# Designing an antibody Fv against a Mycoplasma Smr/MutS family protein

A phenylalanine one step from the end of the chain marks this site on a Mycoplasma Smr/MutS family protein. The starting antibody Fv surrounds its ring with both chains and also reaches the neighboring strands. Every structure and binding outcome here is computed, not measured.

Target, possibly one domain of the protein: MIYSIDLHGFSVEEATSRILLALQYAEEQDYDYLDIITGHGTGAMKVTVENLLNEENYDYSIIRDGCYRVLIYGTFR

Starting Fv: VH: QVQLQQWGAGLLKPSETLSLTCAVYGVSSSRYYSYWIRQPPGKGLEWIGEIDHSGTTEYNPSLKSRVTISVDTSKNQFSLKLSSVTAADTAVYYCARNPMWKPGSPSPPKLIWGQGTMVTVSS VL: DIQMTQSPSSLSASVGDRVTITCRASQSISKKLNWYQQKPGKAPKLLIYAASSLYSGVPSRFSGSGSGTDFTLTISSLQPEDFATYYCQQYLYIPVTFGQGTKLEIK

Predicted structure:
């Protein structure tokens, strides 16, 4: 079960808040994944997403350009 | 204790469809990845794709047009179909399973592999 | 796709030697790297996950290090049962990709 958020048009600060709320929501609602859509040409946003996920110690995959699949239930692949 | 057993036809003619099944025995996590990986004789490992417990798939783009991975949760099985085979598809095919777990769980994941199936496509 | 390049492609070493195998990713994969051991006719066996975490049941002579693009597998004192081919594997990007392998032979 995949929860998805789209960060097009968000500032870095807005995105940080939205991601943290989305992670909490996905965990509370027992989702398997959170998909974070950043878009193709947003290098600063991609760095922000990656830094946040790493700081919060979440496992994730980049399933295509501009799409981060965060594992709510962690594992190694 | 979880174990995987795989089966399917090991000798195919060009243009046929490869079909392999992997059965999972024992009780494991309700959340998991199931994988297919192949290895041509004397060569390295190639990830074919994966399917999770809910049927969500990801495929190697190099194979995506010819590959289907399916799960049958009622039989605790998952399968691989690869259409339009050629000699380049000759390989040992492995199934594998890895459970998911919440952070902080005391049980580490246990990656389990099937025994492998040699698939030969005649030239 | 992420290219995983291992060095060396093969090596010979003696029992008791310290062995180092390297793996380089074509772009950063953070710490999303596994090391596998494979013996002829057998499925691969996971040794190290997340670049440096020792998998359950694997002897402590095996260790991994690295982050980003450069990774190392070390066997601190080679044992006769360590004859095998070793593969690195990244799992940050889809498709998942493996290195070409390093064949370890005992002299």
């Amino acid at each position: 079960m995949i929860y998805s958020i789209d960060l097009h048009g968000f500032s870095v600060e807005e995105a940080t808040s939205r991601i943290l709320l989305a992670l909490q929501y996905a965990e509370e609602q027992d989702y398997d994944y959170l998909d974070i859509i950043t878009g193709h040409g947003t290098g600063a946003m991609k760095v922000t997403v990656e830094n946040l996920l790493n700081e919060e110690n979440y496992d994730y995959s980049i399933i295509r350009d501009g799409c981060y699949r965060v594992l709510i239930y962690g594992t190694f692949r | 204790q979880v174990q995987l057993q795989q089966w399917g036809a090991g000798l195919l003619k060009p243009s046929e469809t490869l079909s392999l099944t992997c059965a999972v025995y024992g009780v494991s996590s309700s959340r998991y990845y199931s994988y297919w990986i192949r290895q041509p004789p004397g060569k390295g490992l190639e990830w074919i794709g994966e399917i999770d417990h809910s049927g969500t798939t990801e495929y190697n783009p190099s194979l995506k047009s010819r590959v289907t991975i399916s799960v049958d949760t009622s039989k605790n099985q998952f399968s691989l179909k690869l259409s339009s085979v050629t000699a380049a598809d000759t390989a040992v095919y492995y199934c594998a399973r890895n459970p998911m777990w919440k952070p902080g769980s005391p049980s580490p994941p246990k990656l389990i592999w099937g025994q492998g199936t040699m698939v030969t496509v005649s030239s | 796709d992420i290219q995983m390049t291992q060095s060396p492609s093969s090596l010979s070493a003696s029992v008791g030697d310290r062995v180092t195998i390297t793996c380089r990713a074509s772009q950063s994969i953070s710490k999303k790297l596994n090391w596998y051991q494979q013996k002829p006719g057998k499925a691969p066996k996971l040794l190290i996950y997340a670049a440096s975490s020792l998998y359950s049941g694997v002897p402590s002579r095996f260790s991994g290090s690295g982050s980003g693009t450069d990774f190392t597998l070390t066997i601190s004192s080679l044992q006769p049962e360590d004859f095998a081919t070793y593969y690195c594997q990244q799992y940050l990007y889809i498709p998942v990709t493996f290195g070409q392998g390093t064949k370890l032979e005992i002299k």

Numbering is sequential along each chain, not by an antibody scheme. Each round makes its swaps on the template, the best design so far, and is compared with it.

## 1. Heavy-chain Y33→D and light-chain K32→A

Heavy-chain Y33, in CDR-H1, hydrogen-bonds to target Y33 and lies against Y33, L71, T75 and R77. Light-chain K32, in CDR-L1, forms a salt bridge with target D59.

The pair is predicted to destabilize the complex, and no reliable pose emerges. Burying a carboxylate near target L71 could be costly, as could losing the lysine.

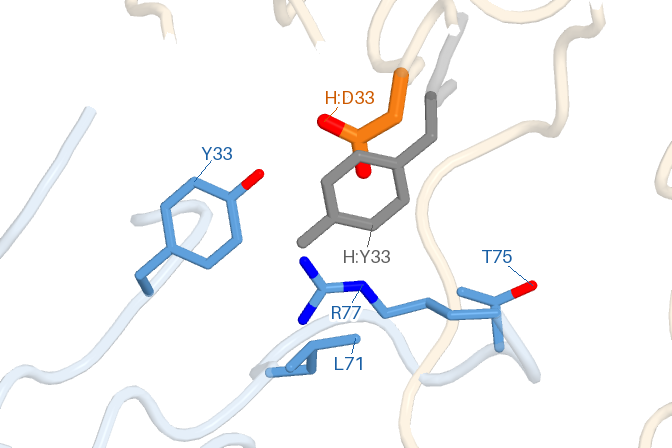
Heavy-chain Y33→D, overlaid on the template's pose, with target Y33, L71, T75 and R77; close-ups show old side chains in gray, new ones in orange and the target in blue. Only one of the repeated predictions is pictured each time, with dashes for its possible hydrogen bonds; the text counts only contacts that most of the models share.

## 2. Heavy-chain T56→K

T56, in CDR-H2, only grazes target I2 and R69.

Predicted binding is essentially unchanged. The lysine rests on target I2, Y33 and R69, but brings its positive charge close to R69. Repulsion may cancel the added packing.

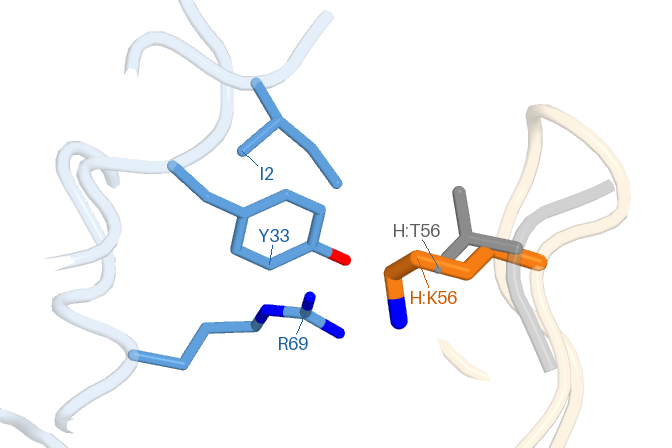
Heavy-chain T56→K with target I2, Y33 and R69.

## 3. Heavy-chain L111→R

L111, in CDR-H3, leans on target F76.

The swap is expected to make little difference. Arginine hydrogen-bonds to the backbone of target F76 and R77, apparently an even trade for the nonpolar contact.

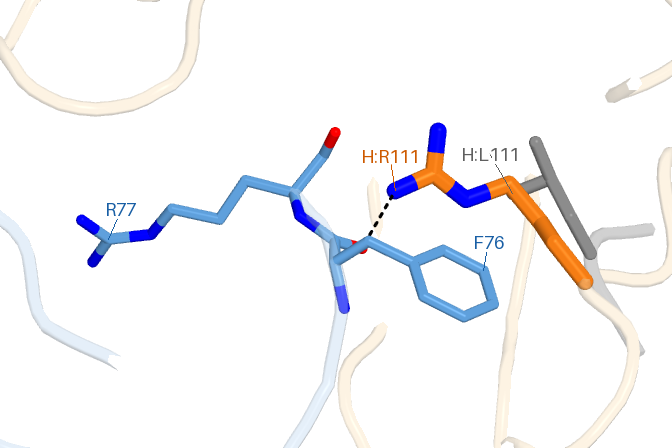
Heavy-chain L111→R with target F76 and R77.

## 4. Light-chain S30→P and Y93→K

S30, in CDR-L1, brushes target N54. Y93, in CDR-L3, covers target I62.

Predicted binding is reduced, and the placement of the Fv becomes uncertain. Lysine may cover the isoleucine poorly, or proline may distort CDR-L1.

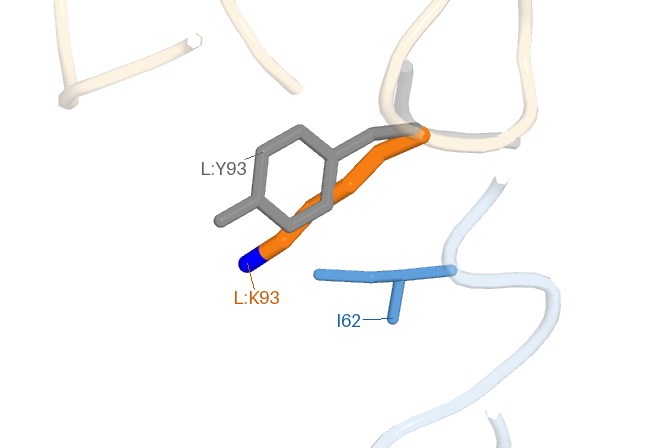
Light-chain Y93→K with target I62.

## 5. Heavy-chain Y33→S and N98→H

Y33 contacts target Y33, L71, T75 and R77. N98, in CDR-H3, hydrogen-bonds to target T75 and the F76 backbone.

Together they leave predicted affinity about where it was. Serine makes only faint contact, while histidine keeps the backbone bond and packs against target T75 and F76. Heavy-chain M100 also reaches T75. The tyrosine is thus dispensable in this setting, perhaps because its neighbors compensate.

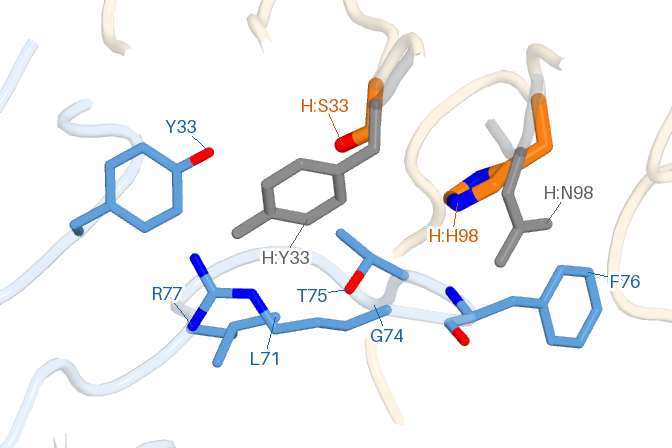
Heavy-chain Y33→S and N98→H with target Y33, L71 and G74 through R77.

## 6. Heavy-chain R31→T and E50→W

R31, in CDR-H1, forms salt bridges with target D30 and D32, bonds to the D30 backbone and lies on Y73. Heavy-chain E50, in CDR-H2, pairs with target R77.

No clear change in binding is predicted. Threonine makes no lasting contact, and tryptophan settles against target Y33. The salt bridges may be worth little once the cost of shedding water is paid, or the new packing may offset them.

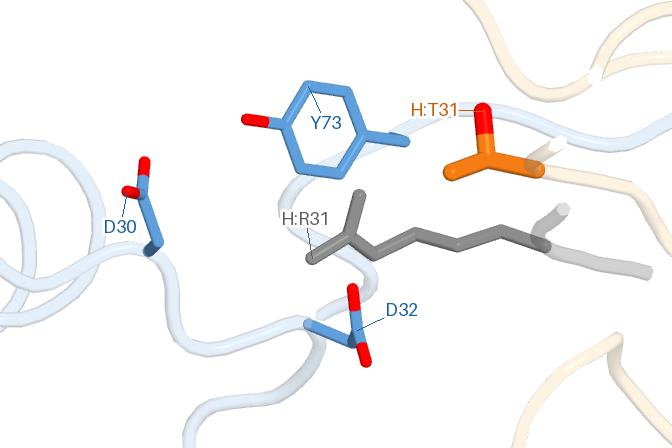
Heavy-chain R31→T with target D30, D32 and Y73.

## 7. Heavy-chain N98→P and M100→G

N98 bonds to target T75 and F76, while M100, also in CDR-H3, spans target Y33 and Y73.

The modelled complex is about as stable as before. Proline sits against target T75, and glycine hardly reaches G74 and T75. The contacts do not explain why these losses cost so little.

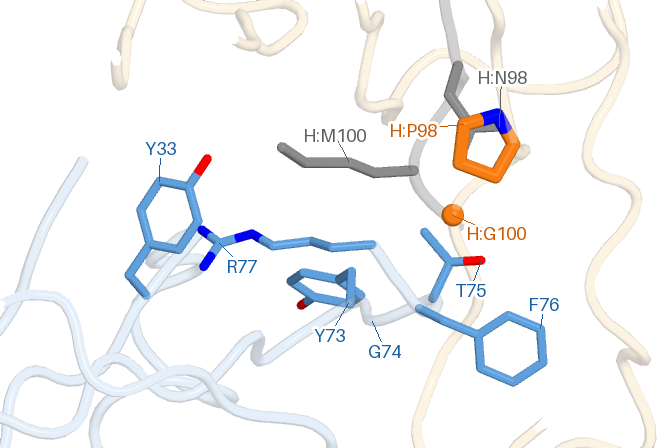
Heavy-chain N98→P and M100→G with target Y33 and Y73 through R77.

## 8. Light-chain Y93→N

Y93 rests on target I62, between light-chain L92 and I94, which both form backbone hydrogen bonds with that residue.

This swap is expected to hurt badly, and it yields no dependable pose. The ring probably shields target I62 and supports the backbone pairing. A polar replacement would do this poorly, which also fits the lysine in round 4.

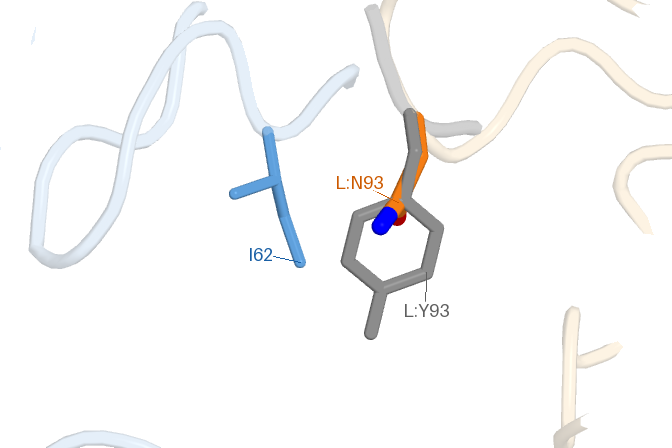
Light-chain Y93→N with target I62.

## 9. Heavy-chain R31→W and N98→T

R31 engages target D30, D32 and Y73, and N98 bonds to target T75 and F76.

The combination is predicted to destabilize the complex severely, leaving the pose unresolved. Both positions have accepted other residues, so lost polar bonds are an unlikely explanation on their own. Tryptophan's bulk or threonine's branching may fit badly.

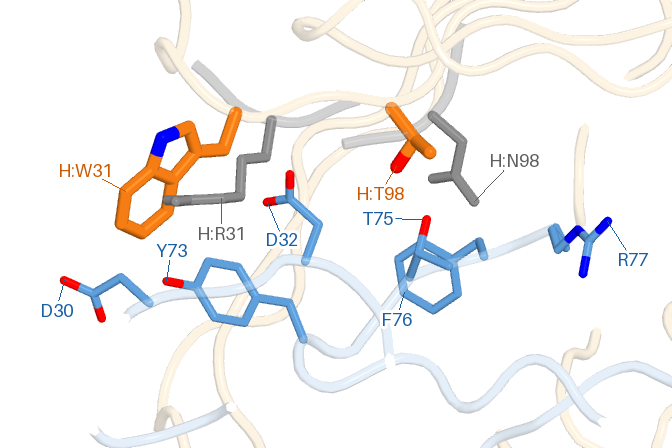
Heavy-chain R31→W and N98→T with target D30, D32, Y73, T75, F76 and R77.

## 10. Light-chain S30→Y

S30 lies at the edge of the interface, just within reach of target N54.

Predicted binding is greatly improved, and this design becomes the template. Tyrosine packs against target E50 and N54 and hydrogen-bonds to E50. Its length probably lets it use a helical surface that serine, or the earlier proline, is too short to cover.

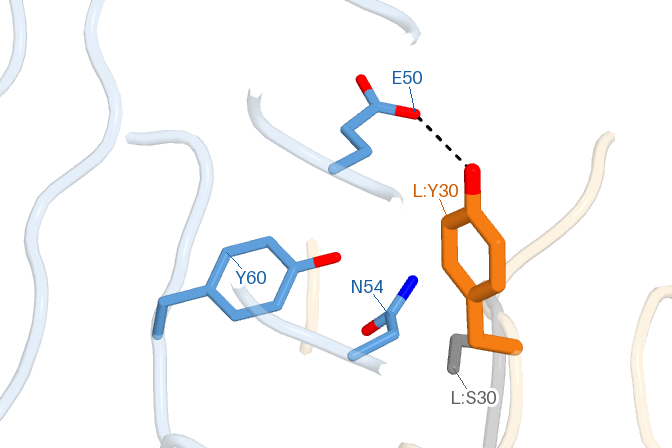
Light-chain S30→Y with target E50, N54 and Y60.

## 11. Heavy-chain T56→V and W101→L

In the current template, T56 skims target R69. W101, in CDR-H3, lies over target G74, T75 and F76 and shares a backbone hydrogen bond with G74.

The swaps are expected to enhance affinity, and both carry forward. Valine packs against target I2 and Y33, plausibly gaining nonpolar contact without the charge that lysine brought. Leucine keeps the backbone bond but not the ring's packing. Their separate shares are unknown.

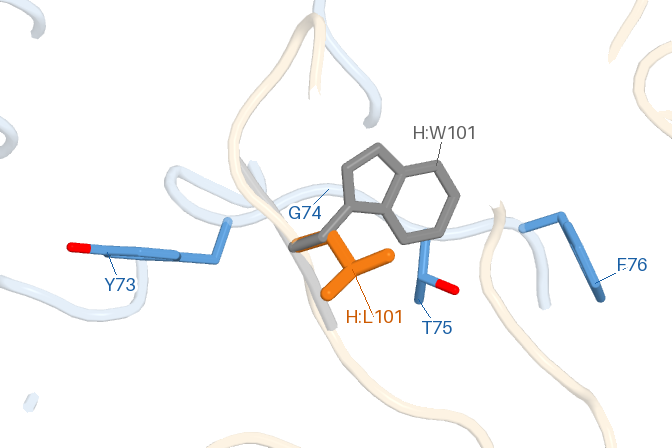
Heavy-chain W101→L with target Y73 through F76.

## 12. Heavy-chain Y35→F and D52→N

Y35, in CDR-H1, only glances off target F76 and R77. D52, in CDR-H2, touches and hydrogen-bonds to target Y33, with its negative charge near target D32.

Predicted binding holds level, so the template stays. Phenylalanine has no persistent contact. Asparagine keeps the Y33 interactions without the charge, and heavy-chain S54 gains a bond to target D32. The repulsion may have been minor.

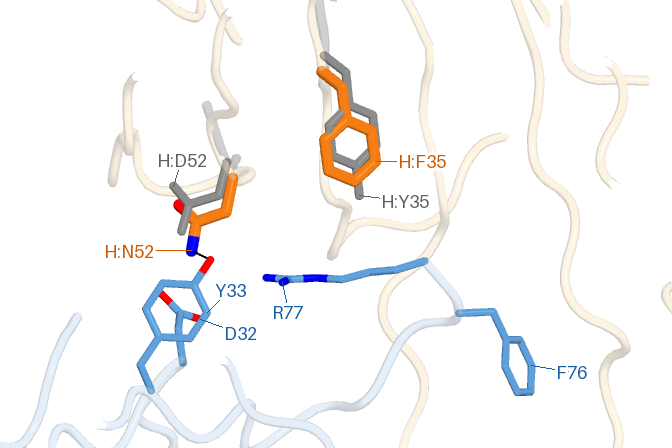
Heavy-chain Y35→F and D52→N with target D32, Y33, F76 and R77.

## 13. Light-chain Y49→Q and Y91→S

Framework Y49 flanks target F76, and Y91, in CDR-L3, presses on target F76 and R77.

The pair is expected neither to help nor to hurt appreciably. Glutamine scarcely meets target T75, while serine touches and hydrogen-bonds to R77. Heavy-chain Y33 now contacts target F76 and heavy-chain Y35 contacts R77, suggesting that the other chain makes up for the missing rings.

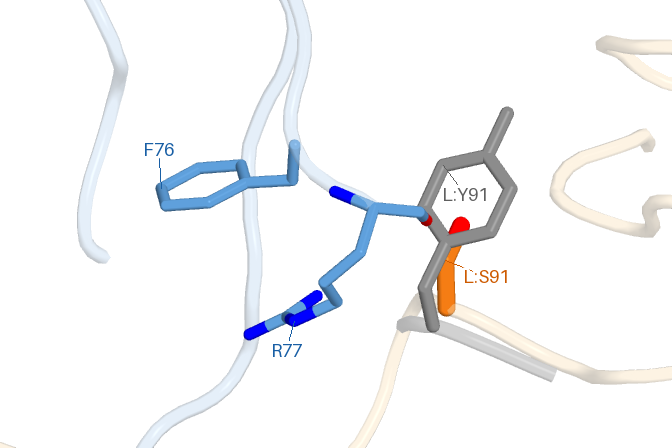
Light-chain Y91→S with target F76 and R77.

## 14. Heavy-chain L101→Y and light-chain K32→A

L101 holds the backbone bond to target G74. In this template, K32 lies against target Y60.

The change is expected to reduce affinity sharply. Tyrosine preserves the backbone bond, but alanine loses touch with the target. K32→A also appears in round 1, making it a suspect, though it is never tested alone. A ring at heavy-chain 101 might also be less suitable than leucine.

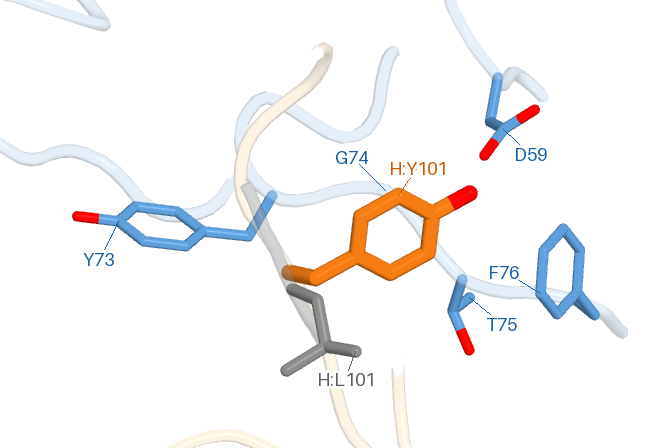
Heavy-chain L101→Y with target D59 and Y73 through F76.

## 15. Heavy-chain V56→I and N98→L

V56 sits on target I2 and Y33. N98 bonds to target T75 and the F76 backbone, and also touches F76.

These swaps are predicted to stabilize the complex, giving a new template. Isoleucine keeps valine's partners, and leucine packs against target F76 without the hydrogen bonds. Light-chain Y91 gains a backbone bond to target S61. Fuller nonpolar packing is a plausible cause, but neither swap can be credited alone.

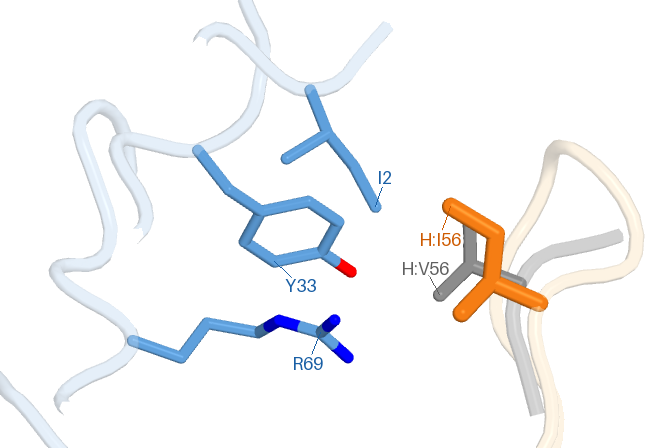
Heavy-chain V56→I with target I2, Y33 and R69.

## 16. Heavy-chain E58→M

E58, in CDR-H2, lies against target I63 and forms a salt bridge with R69.

Predicted binding barely moves, and the template is kept. Methionine retains the I63 contact alone, so the salt bridge may add little.

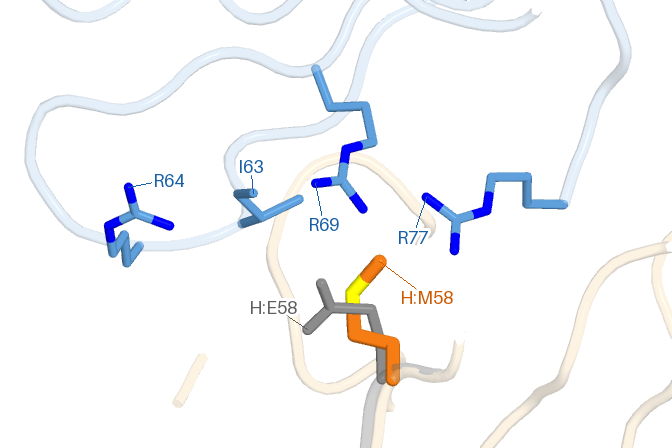
Heavy-chain E58→M with target I63, R64, R69 and R77.

## The best design

The round 15 template is best overall, with a confidently modelled interface and much better predicted binding than the start. It carries light-chain S30→Y and heavy-chain T56→I, N98→L and W101→L.

Its sequence: VH: QVQLQQWGAGLLKPSETLSLTCAVYGVSSSRYYSYWIRQPPGKGLEWIGEIDHSGITEYNPSLKSRVTISVDTSKNQFSLKLSSVTAADTAVYYCARLPMLKPGSPSPPKLIWGQGTMVTVSS VL: DIQMTQSPSSLSASVGDRVTITCRASQSIYKKLNWYQQKPGKAPKLLIYAASSLYSGVPSRFSGSGSGTDFTLTISSLQPEDFATYYCQQYLYIPVTFGQGTKLEIK

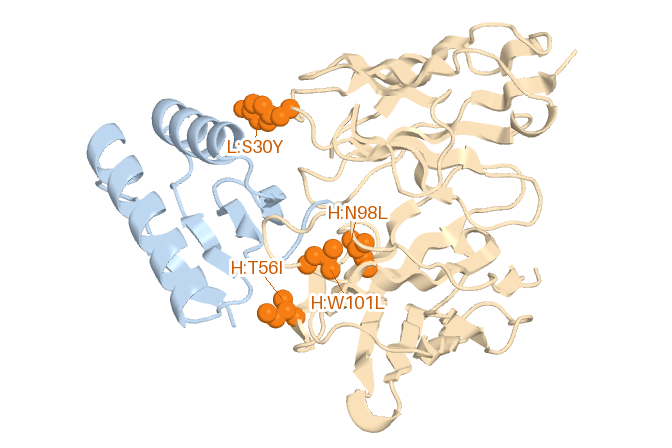
The final complex, with the target in pale blue, the Fv in pale orange and side chains that differ from the start as orange spheres.

## What this target wants

The predictions favor aromatic side chains at two light-chain positions: Y30, reaching target E50 and N54, and Y93, covering target I62 amid the backbone pairing of CDR-L3. These have the clearest support, since each position is tested alone.

On the heavy chain, paired swaps favor aliphatic residues: isoleucine at 56 against target I2 and Y33, leucine at 98 against F76, and leucine at 101, whose backbone bonds to G74. The target's F76–R77 tail stays enclosed by both chains, though several surrounding residues can vary. The salt bridges from heavy-chain R31, E50 and E58 appear replaceable.

The predictions argue most directly against a small polar residue at light-chain 93. Light-chain K32→A, S30→P and Y93→K and heavy-chain Y33→D, R31→W, N98→T and L101→Y also deserve caution, although each is seen only within an unfavorable pair.